# Side-chain replacements in a nanobody against a Pseudomonas DUF3509 domain-containing protein

Target sequence: MSTDVSAPVLTYMKSQFLPLGFQVLEESEKGFAVRIFNQQSGITILEARRNSSPYQMSQAEAQVWVTGIKREIDNQFDIRRKNSLAKV

Starting nanobody (VHH) sequence: QLQLVESGGGLVQAGGSLRLSCTASGFTYRMGWFRQGPGKEREFVASIKVSTGDTYYADSVKGRFTISRDNAKNTLYLQMNSLKSEDTAVYYCAASTIVTDGPGTYEEEYNYWGKGTRVTVSS

Co-folded model of the target and the binder:
């Protein structure tokens, strides 16, 4: 089998983060790493890693992971917003 | 570069208490405490996930140590009660800036380390 195509779940995940950028930094049988970023500014919002094969990941597992990462993004913005207000 | 600065180490009698602090200079996803006793390998003590406050403890410290964090100050604490001579070690603050699914119990999960603070428990 000569398929060099990225795991289907990674393509799905990319679509779920739009309009944010989604860059695959690492992909192997041992896991994957991604960078989620603001496409207009290029600024990295977060990096994430999963230490399990993306080729064995189900659609349901991908949805759970995406939901968890979106929650982390929201928490990070909330923490940064509170810290910015505190500096006034 | 994220910097971690520990403080609060010192000499304390067995049965006593001590609180360690660690201030991070920037954003962290997970923070933890590790320790290295004389002639031993560095071992996990406790970790906390910044966003949720979820905590994990080594069995040897459960019920005696409490990890906590002040998010506004980006400061990690370790409250150590009922100290034993076996708790004598250099305590290291560790942090990760990469989101992972792990419980934070392995050194490989942390990409930034403090220089450590010494705790000596006398009998």
């Amino acid at each position: 089998m000569s398929t060099d195509v990225s795991a289907p779940v990674l393509t799905y995940m990319k679509s779920q983060f739009l309009p944010l950028g989604f860059q695959v930094l690492e992909e192997s049988e041992k896991g994957f790493a991604v960078r989620i970023f603001n496409q207009q500014s290029g600024i990295t919002i977060l990096e994430a890693r999963r230490n399990s094969s993306p080729y064995q990941m189900s659609q349901a597992e991908a949805q759970v992971w995406v939901t968890g990462i979106k929650r982390e993004i929201d928490n990070q913005f909330d923490i940064r917003r509170k810290n910015s207000l505190a500096k006034v | 570069q994220l910097q971690l600065v520990e403080s609060g180490g010192g000499l304390v009698q067995a049965g006593g208490s001590l609180r360690l602090s660690c201030t991070a200079s920037g954003f962290t996803y997970r923070m933890g405490w590790f320790r290295q006793g004389p002639g031993k390998e560095r071992e996990f003590v406790a970790s906390i996930k910044v966003s949720t406050g979820d905590t994990y403890y080594a069995d040897s410290v459960k019920g005696r140590f409490t990890i906590s964090r002040d998010n506004a100050k980006n400061t990690l604490y370790l409250q150590m009660n009922s100290l034993k001579s076996e708790d004598t070690a250099v305590y290291y603050c560790a942090a990760s800036t990469i989101v992972t699914d792990g419980p934070g119990t392995y050194e490989e999960e942390y990409n930034y380390w403090g220089k450590g603070t010494r705790v000596t428990v006398s009998s």

The site on the target comprised a strand from Leu46 to Arg50, the loop residue Asn51, and a helical surface formed by Ile69, Glu72, Asn75, Gln76, Ile79, Lys82 and Asn83. Numbering runs sequentially along each chain and follows no antibody scheme.

Every structure and outcome here was a model prediction, not an experimental result. All replacements were in the binder, and each mutant was compared with its parent, the best design up to that point.

## p.Asn111Asp

Binder Asn111 had no lasting contact with the target. Given p.Asn111Asp, the model expected diminished binding, and the parent was kept. The mutant could not be placed reliably on the target, and the contacts did not explain why.

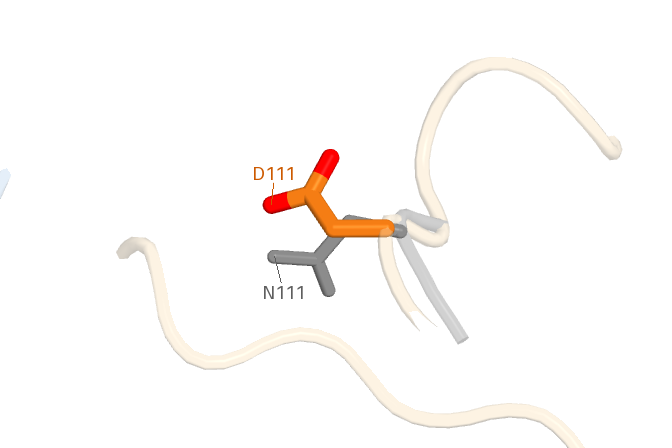
Close-up of p.Asn111Asp, with the old side chain gray and the new one orange; target residues, blue in these views, were too distant to draw. Dashes in these pictures mark polar contacts in a single prediction; a bond that most other predictions lack is treated as absent in the text.

## p.Val99Asp

Binder Val99 rested against target Leu46, Ala48 and Ile69, while its backbone hydrogen-bonded to the backbone of target Glu47 and Arg49. In this model, p.Val99Asp appeared to leave the nanobody worse at binding, and it was dropped. No dependable pose emerged, probably because burying a charge among nonpolar side chains is costly.

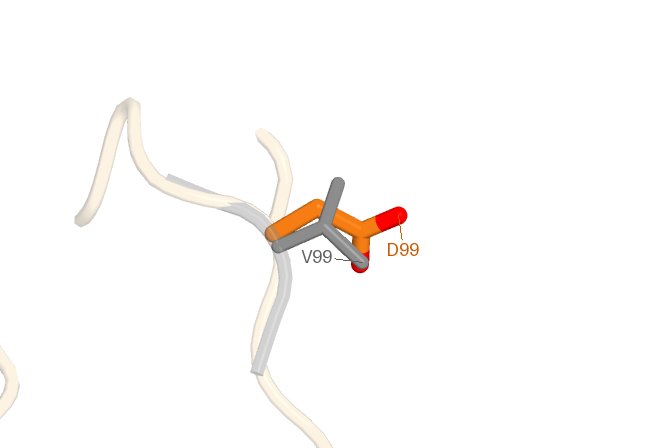
Close-up of p.Val99Asp, with the parent overlaid on the new pose and no target residue near enough to draw.

## p.Asp101Ser

Binder Asp101 formed a salt bridge with target Arg50. The replacement weakened predicted affinity and was set aside. The complex became uncertain, perhaps because a short, neutral serine could not reproduce the carboxylate's interaction.

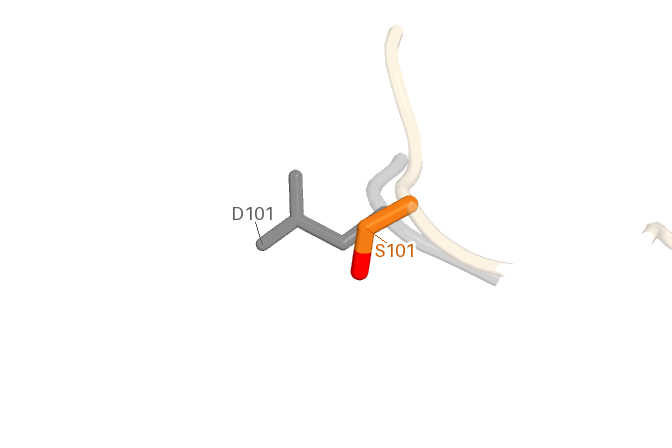
Close-up of p.Asp101Ser, with the parent overlaid on the new pose and no target residue in range.

## p.Ser51His/p.Thr100Asn

Binder Ser51 hydrogen-bonded to target Glu72 and lay against Asn75, while binder Thr100 only grazed target Arg49. With both replaced, modelled binding deteriorated versus the parent, which stayed. The mutant had no trustworthy pose, and this comparison could not assign the loss to either replacement.

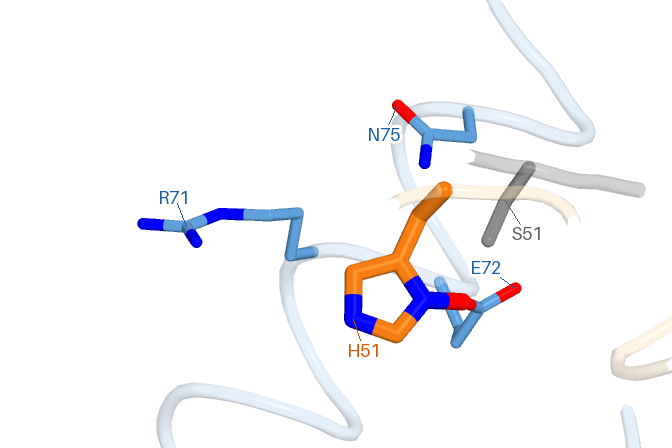
Close-up of p.Ser51His with target Arg71, Glu72 and Asn75.

## p.Phe27Tyr/p.Tyr106Ser

Binder Phe27 leaned on target Gln76, whereas binder Tyr106 made no consistent contact. Following p.Phe27Tyr/p.Tyr106Ser, predicted binding was enhanced, and this mutant became the parent.

Tyr27 kept the Gln76 contact and added a hydrogen bond to target Glu72, while Ser106 remained unengaged. The new hydroxyl, a good donor for a carboxylate, was a plausible cause, although the paired change did not isolate it.

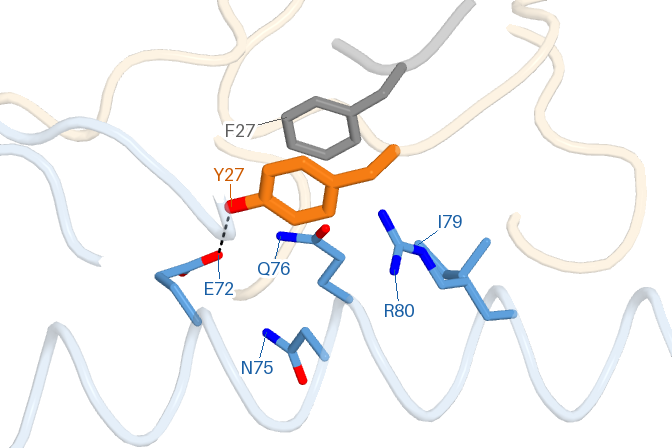
Close-up of p.Phe27Tyr with target Glu72, Asn75, Gln76, Ile79 and Arg80.

## p.Ser51Pro

In the new parent, binder Ser51 still hydrogen-bonded to target Glu72. Given p.Ser51Pro, the model expected greatly diminished binding, so serine stayed. No reliable arrangement was found. Proline cannot donate a hydrogen bond and restricts the backbone, and either property may have mattered.

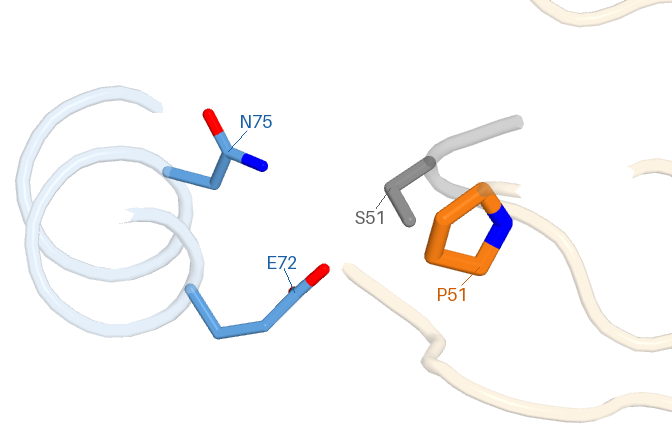
Close-up of p.Ser51Pro with target Glu72 and Asn75.

## p.Tyr29Gln

Binder Tyr29 lay against target Glu72. In this model, p.Tyr29Gln appeared to make binding far worse, and it was discarded. The binder's placement became doubtful, suggesting that flexible glutamine could not substitute for the ring's broad, rigid surface.

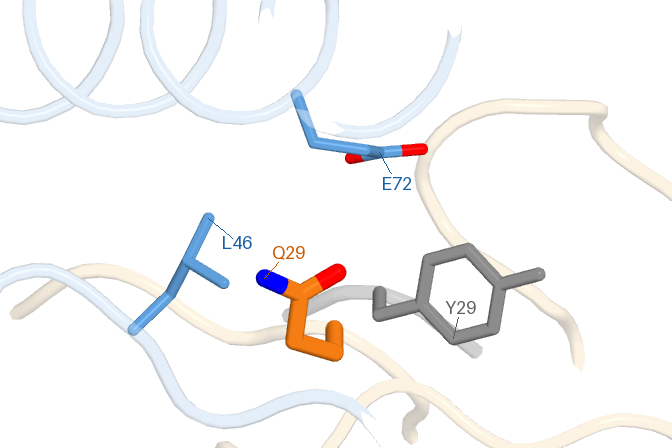
Close-up of p.Tyr29Gln with target Leu46 and Glu72.

## p.Ser51His

Binder Ser51, hydrogen-bonded to target Glu72, was now changed to histidine alone. The replacement improved predicted affinity and was carried forward.

His51 both hydrogen-bonded to target Asn75 and packed against it. Binder Tyr27 gained contact with target Leu46 and Asn75, and binder Asp101 gained a hydrogen bond to the backbone of target Asn51. A polar ring apparently suited this part of the helix. Its earlier showing, alongside p.Thr100Asn and before p.Phe27Tyr/p.Tyr106Ser, suggested that the benefit depended on the surrounding sequence.

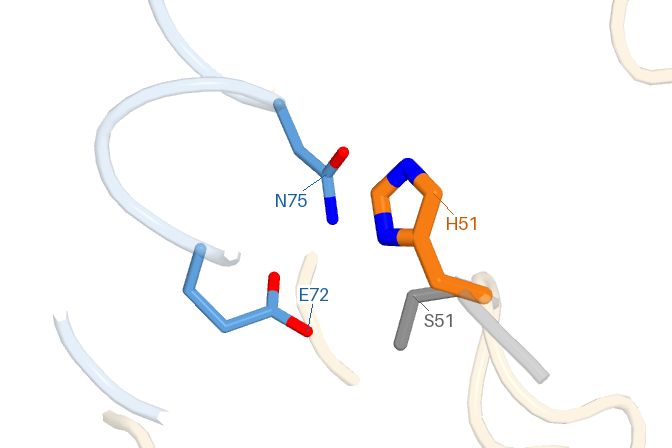
Close-up of p.Ser51His with target Glu72 and Asn75.

## p.Thr100Asn

Binder Thr100 lightly brushed target Arg49 and Asn51. With p.Thr100Asn, modelled binding held about steady versus the parent, which was retained. Asn100 formed a hydrogen bond to target Asn51, but such a bond may do little more than repay the cost of displacing water.

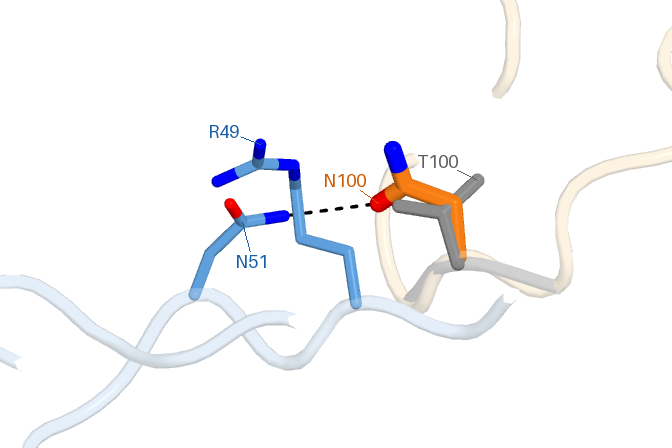
Close-up of p.Thr100Asn with target Arg49 and Asn51.

## p.Thr52Gly

Binder Thr52 had no persistent partner on the target. Following p.Thr52Gly, computed binding was enhanced, and the mutant became the parent. Gly52 had no steady partner either, but binder Asn74 now met target Ile79. The effect was probably indirect, with glycine's backbone freedom perhaps letting the loop beside binder His51 settle differently.

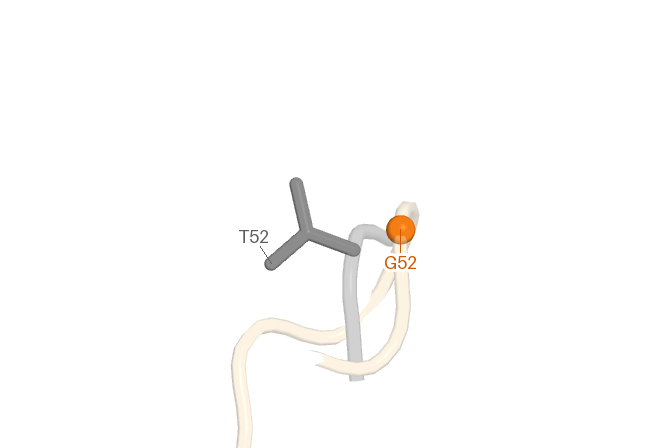
Close-up of p.Thr52Gly, with no target residue close enough to draw.

## p.Gly26Met/p.His51Leu

Binder Gly26 skimmed target Ile79 and Asn83, and binder His51 held target Asn75 through packing and a hydrogen bond. Given both replacements, the model expected sharply diminished binding, and neither was kept.

Met26 found no stable contact, and Leu51 lay against target Arg71, Glu72 and Asn75 without hydrogen bonding. Binder Tyr27 gained a hydrogen bond to target Asn75 and traded target Leu46 for Ile79, while binder Asp101 formed a salt bridge with target Arg50. Binder Ser25 lost its backbone hydrogen bond to target Asn83, and binder Asn74 left target Ile79. The fit along the helix may have suffered, through either replacement or both.

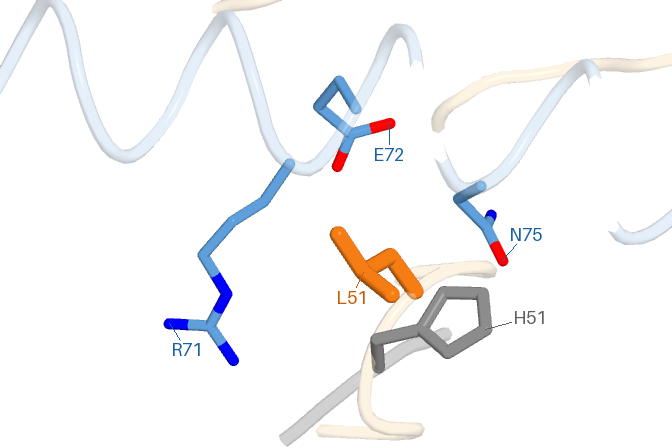
Close-up of p.His51Leu with target Arg71, Glu72 and Asn75.

## p.Thr97Arg/p.Asp101Tyr

Binder Thr97 made glancing contact with target Leu46 and Glu47, and binder Asp101 hydrogen-bonded to target Asn51. In this model, the pair appeared to leave the nanobody far worse at binding, and the parent stood. No convincing pose remained. Extra bulk or a more positive charge could have disturbed the loop beside the target strand, but the two replacements were not separated.

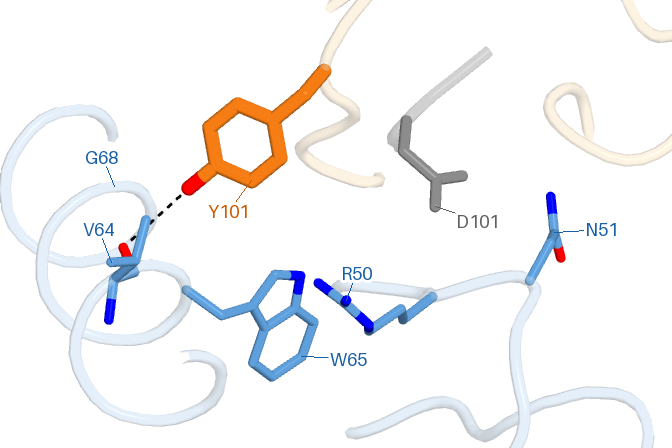
Close-up of p.Asp101Tyr with target Arg50, Asn51, Val64, Trp65 and Gly68.

## p.Tyr27Phe/p.Tyr29His

Binder Tyr27 touched target Leu46, Asn75 and Gln76 and hydrogen-bonded to Glu72, against which binder Tyr29 also rested. Together, the replacements greatly weakened predicted affinity and were rejected. The pose was unresolved, plausibly because both altered the binder's hold on target Glu72.

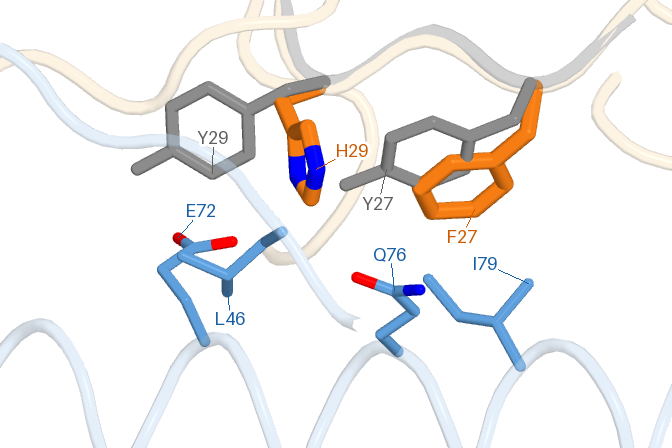
Close-up of p.Tyr27Phe/p.Tyr29His, with the parent overlaid on the new pose, beside target Leu46, Glu72, Gln76 and Ile79.

## p.Val99Tyr

Binder Val99 nestled among target Leu46, Ala48, Ile69 and Glu72, its backbone paired with target Glu47 and Arg49. With p.Val99Tyr, modelled binding deteriorated steeply versus the parent, so valine stayed.

Tyr99 preserved these contacts except that with Leu46. New interactions joined binder Tyr29, Thr100 and Asp101 to target Gln76, Arg49 and Arg50, respectively. However, binder Tyr27 lost its packing against target Leu46 and Asn75, and binder Ser25 lost its bond to target Asn83. The large ring probably shifted a fit that suited compact valine.

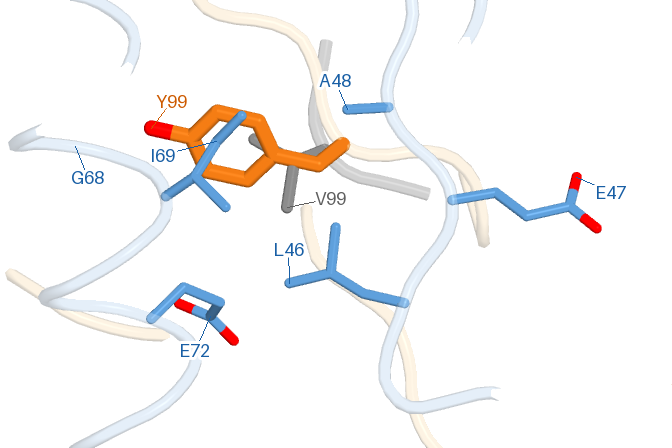
Close-up of p.Val99Tyr with target Leu46, Glu47, Ala48, Gly68, Ile69 and Glu72.

## p.Tyr27Phe

This replacement removed only the hydroxyl of binder Tyr27, the residue that hydrogen-bonded to target Glu72 and touched Leu46, Asn75 and Gln76. Following p.Tyr27Phe, predicted binding was greatly reduced, and tyrosine was retained. The model could no longer place the binder with confidence. This isolated the hydroxyl's importance in the current parent and supported its proposed role in the earlier gain.

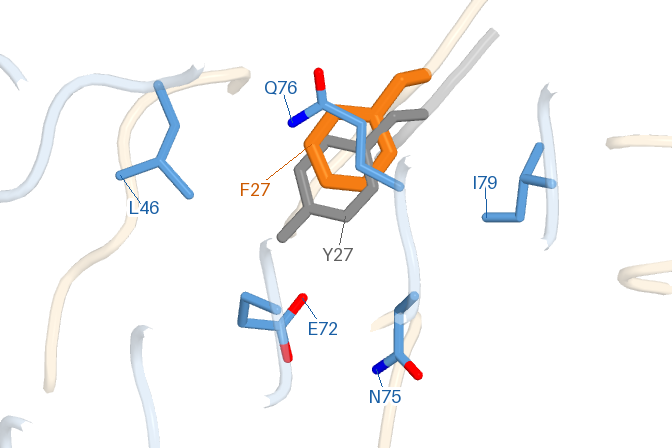
Close-up of p.Tyr27Phe with target Leu46, Glu72, Asn75, Gln76 and Ile79.

## p.Tyr27Phe/p.His51Gly

Binder Tyr27 and His51 hydrogen-bonded to target Glu72 and Asn75, respectively, and both packed along the helix. Given this pair of replacements, the model expected much diminished binding, and the parent remained. No credible pose emerged. Because p.Tyr27Phe alone had been so damaging, little could be inferred about the glycine.

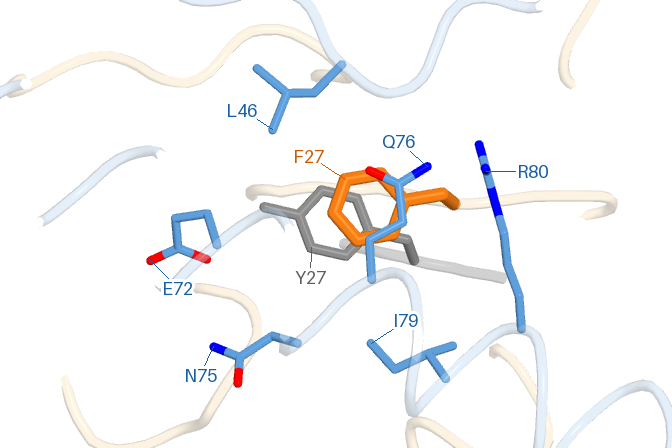
Close-up of p.Tyr27Phe with target Leu46, Glu72, Asn75, Gln76, Ile79 and Arg80.

## p.Ile98Tyr

Binder Ile98 sat against target Glu47 and Ala48. In this model, p.Ile98Tyr appeared to leave binding far worse, and it was not adopted. Tyr98 still met Glu47 but no longer Ala48, suggesting that a branched aliphatic side chain fitted the strand better than a long, flat one.

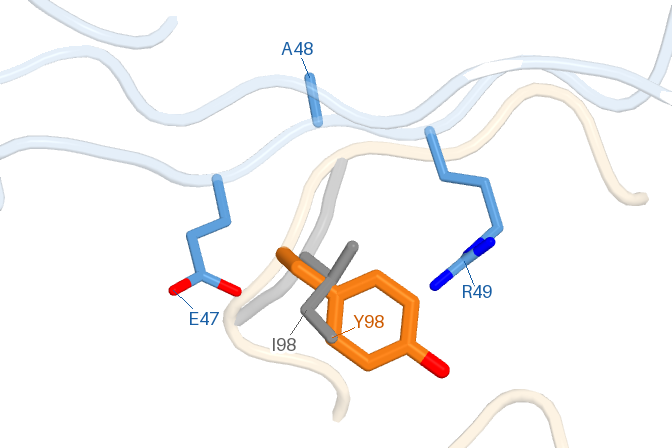
Close-up of p.Ile98Tyr with target Glu47, Ala48 and Arg49.

## p.Asp101Gln

Binder Asp101 hydrogen-bonded to target Asn51. The replacement severely weakened predicted affinity, so aspartate stayed. The mutant lacked a dependable pose. Glutamine, like serine, can form hydrogen bonds, so aspartate's charge or precise reach probably mattered.

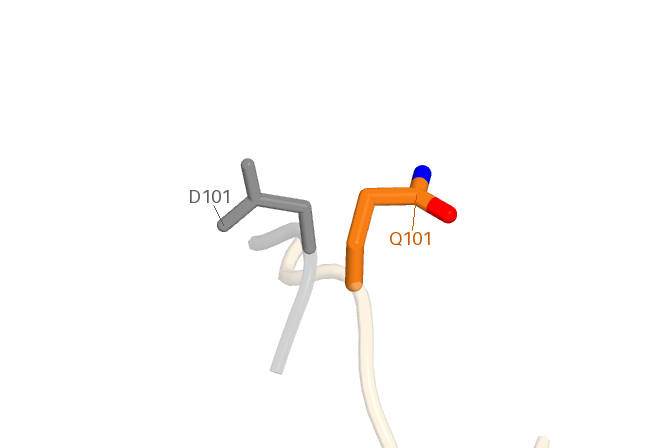
Close-up of p.Asp101Gln, with the parent overlaid on the new pose and no target residue near enough to show.

## The final design: p.Phe27Tyr/p.Ser51His/p.Thr52Gly/p.Tyr106Ser

The best design carried these four replacements. It was predicted to bind far better than the starting nanobody, and its interface was modelled with confidence.

Final sequence: QLQLVESGGGLVQAGGSLRLSCTASGYTYRMGWFRQGPGKEREFVASIKVHGGDTYYADSVKGRFTISRDNAKNTLYLQMNSLKSEDTAVYYCAASTIVTDGPGTSEEEYNYWGKGTRVTVSS

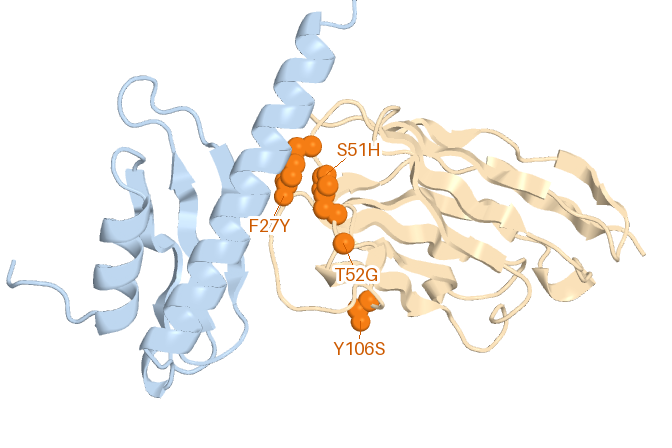
The whole final complex, with the target pale blue, the binder pale orange and the side chains that differ from the start as orange spheres.

## What this target wants from a binder

Along the target helix, the predictions favored rings able to pack and hydrogen-bond: binder Tyr27, with its hydroxyl on target Glu72, and binder His51 on target Asn75. Binder Tyr29 supplied further aromatic packing against Glu72. The binder's Ser25 backbone and Asn74 reached target Asn83 and Ile79, though neither position was varied. Glycine was favored at binder position 52, while the contribution of Ser106 remained unknown.

Along the target strand, they favored aliphatic Ile98 and compact, nonpolar Val99 in the binder, with backbone pairing to target Glu47 and Arg49, followed by binder Asp101 as a short, acidic partner for target Asn51.

The predictions argued against removing the binder's hydroxyl at 27 or ring at 29, and against proline at 51, tyrosine at 98 or 99, aspartate at 99, and the neutral residues tried at 101. New contacts alone did not ensure better predicted binding, especially when established ones were lost.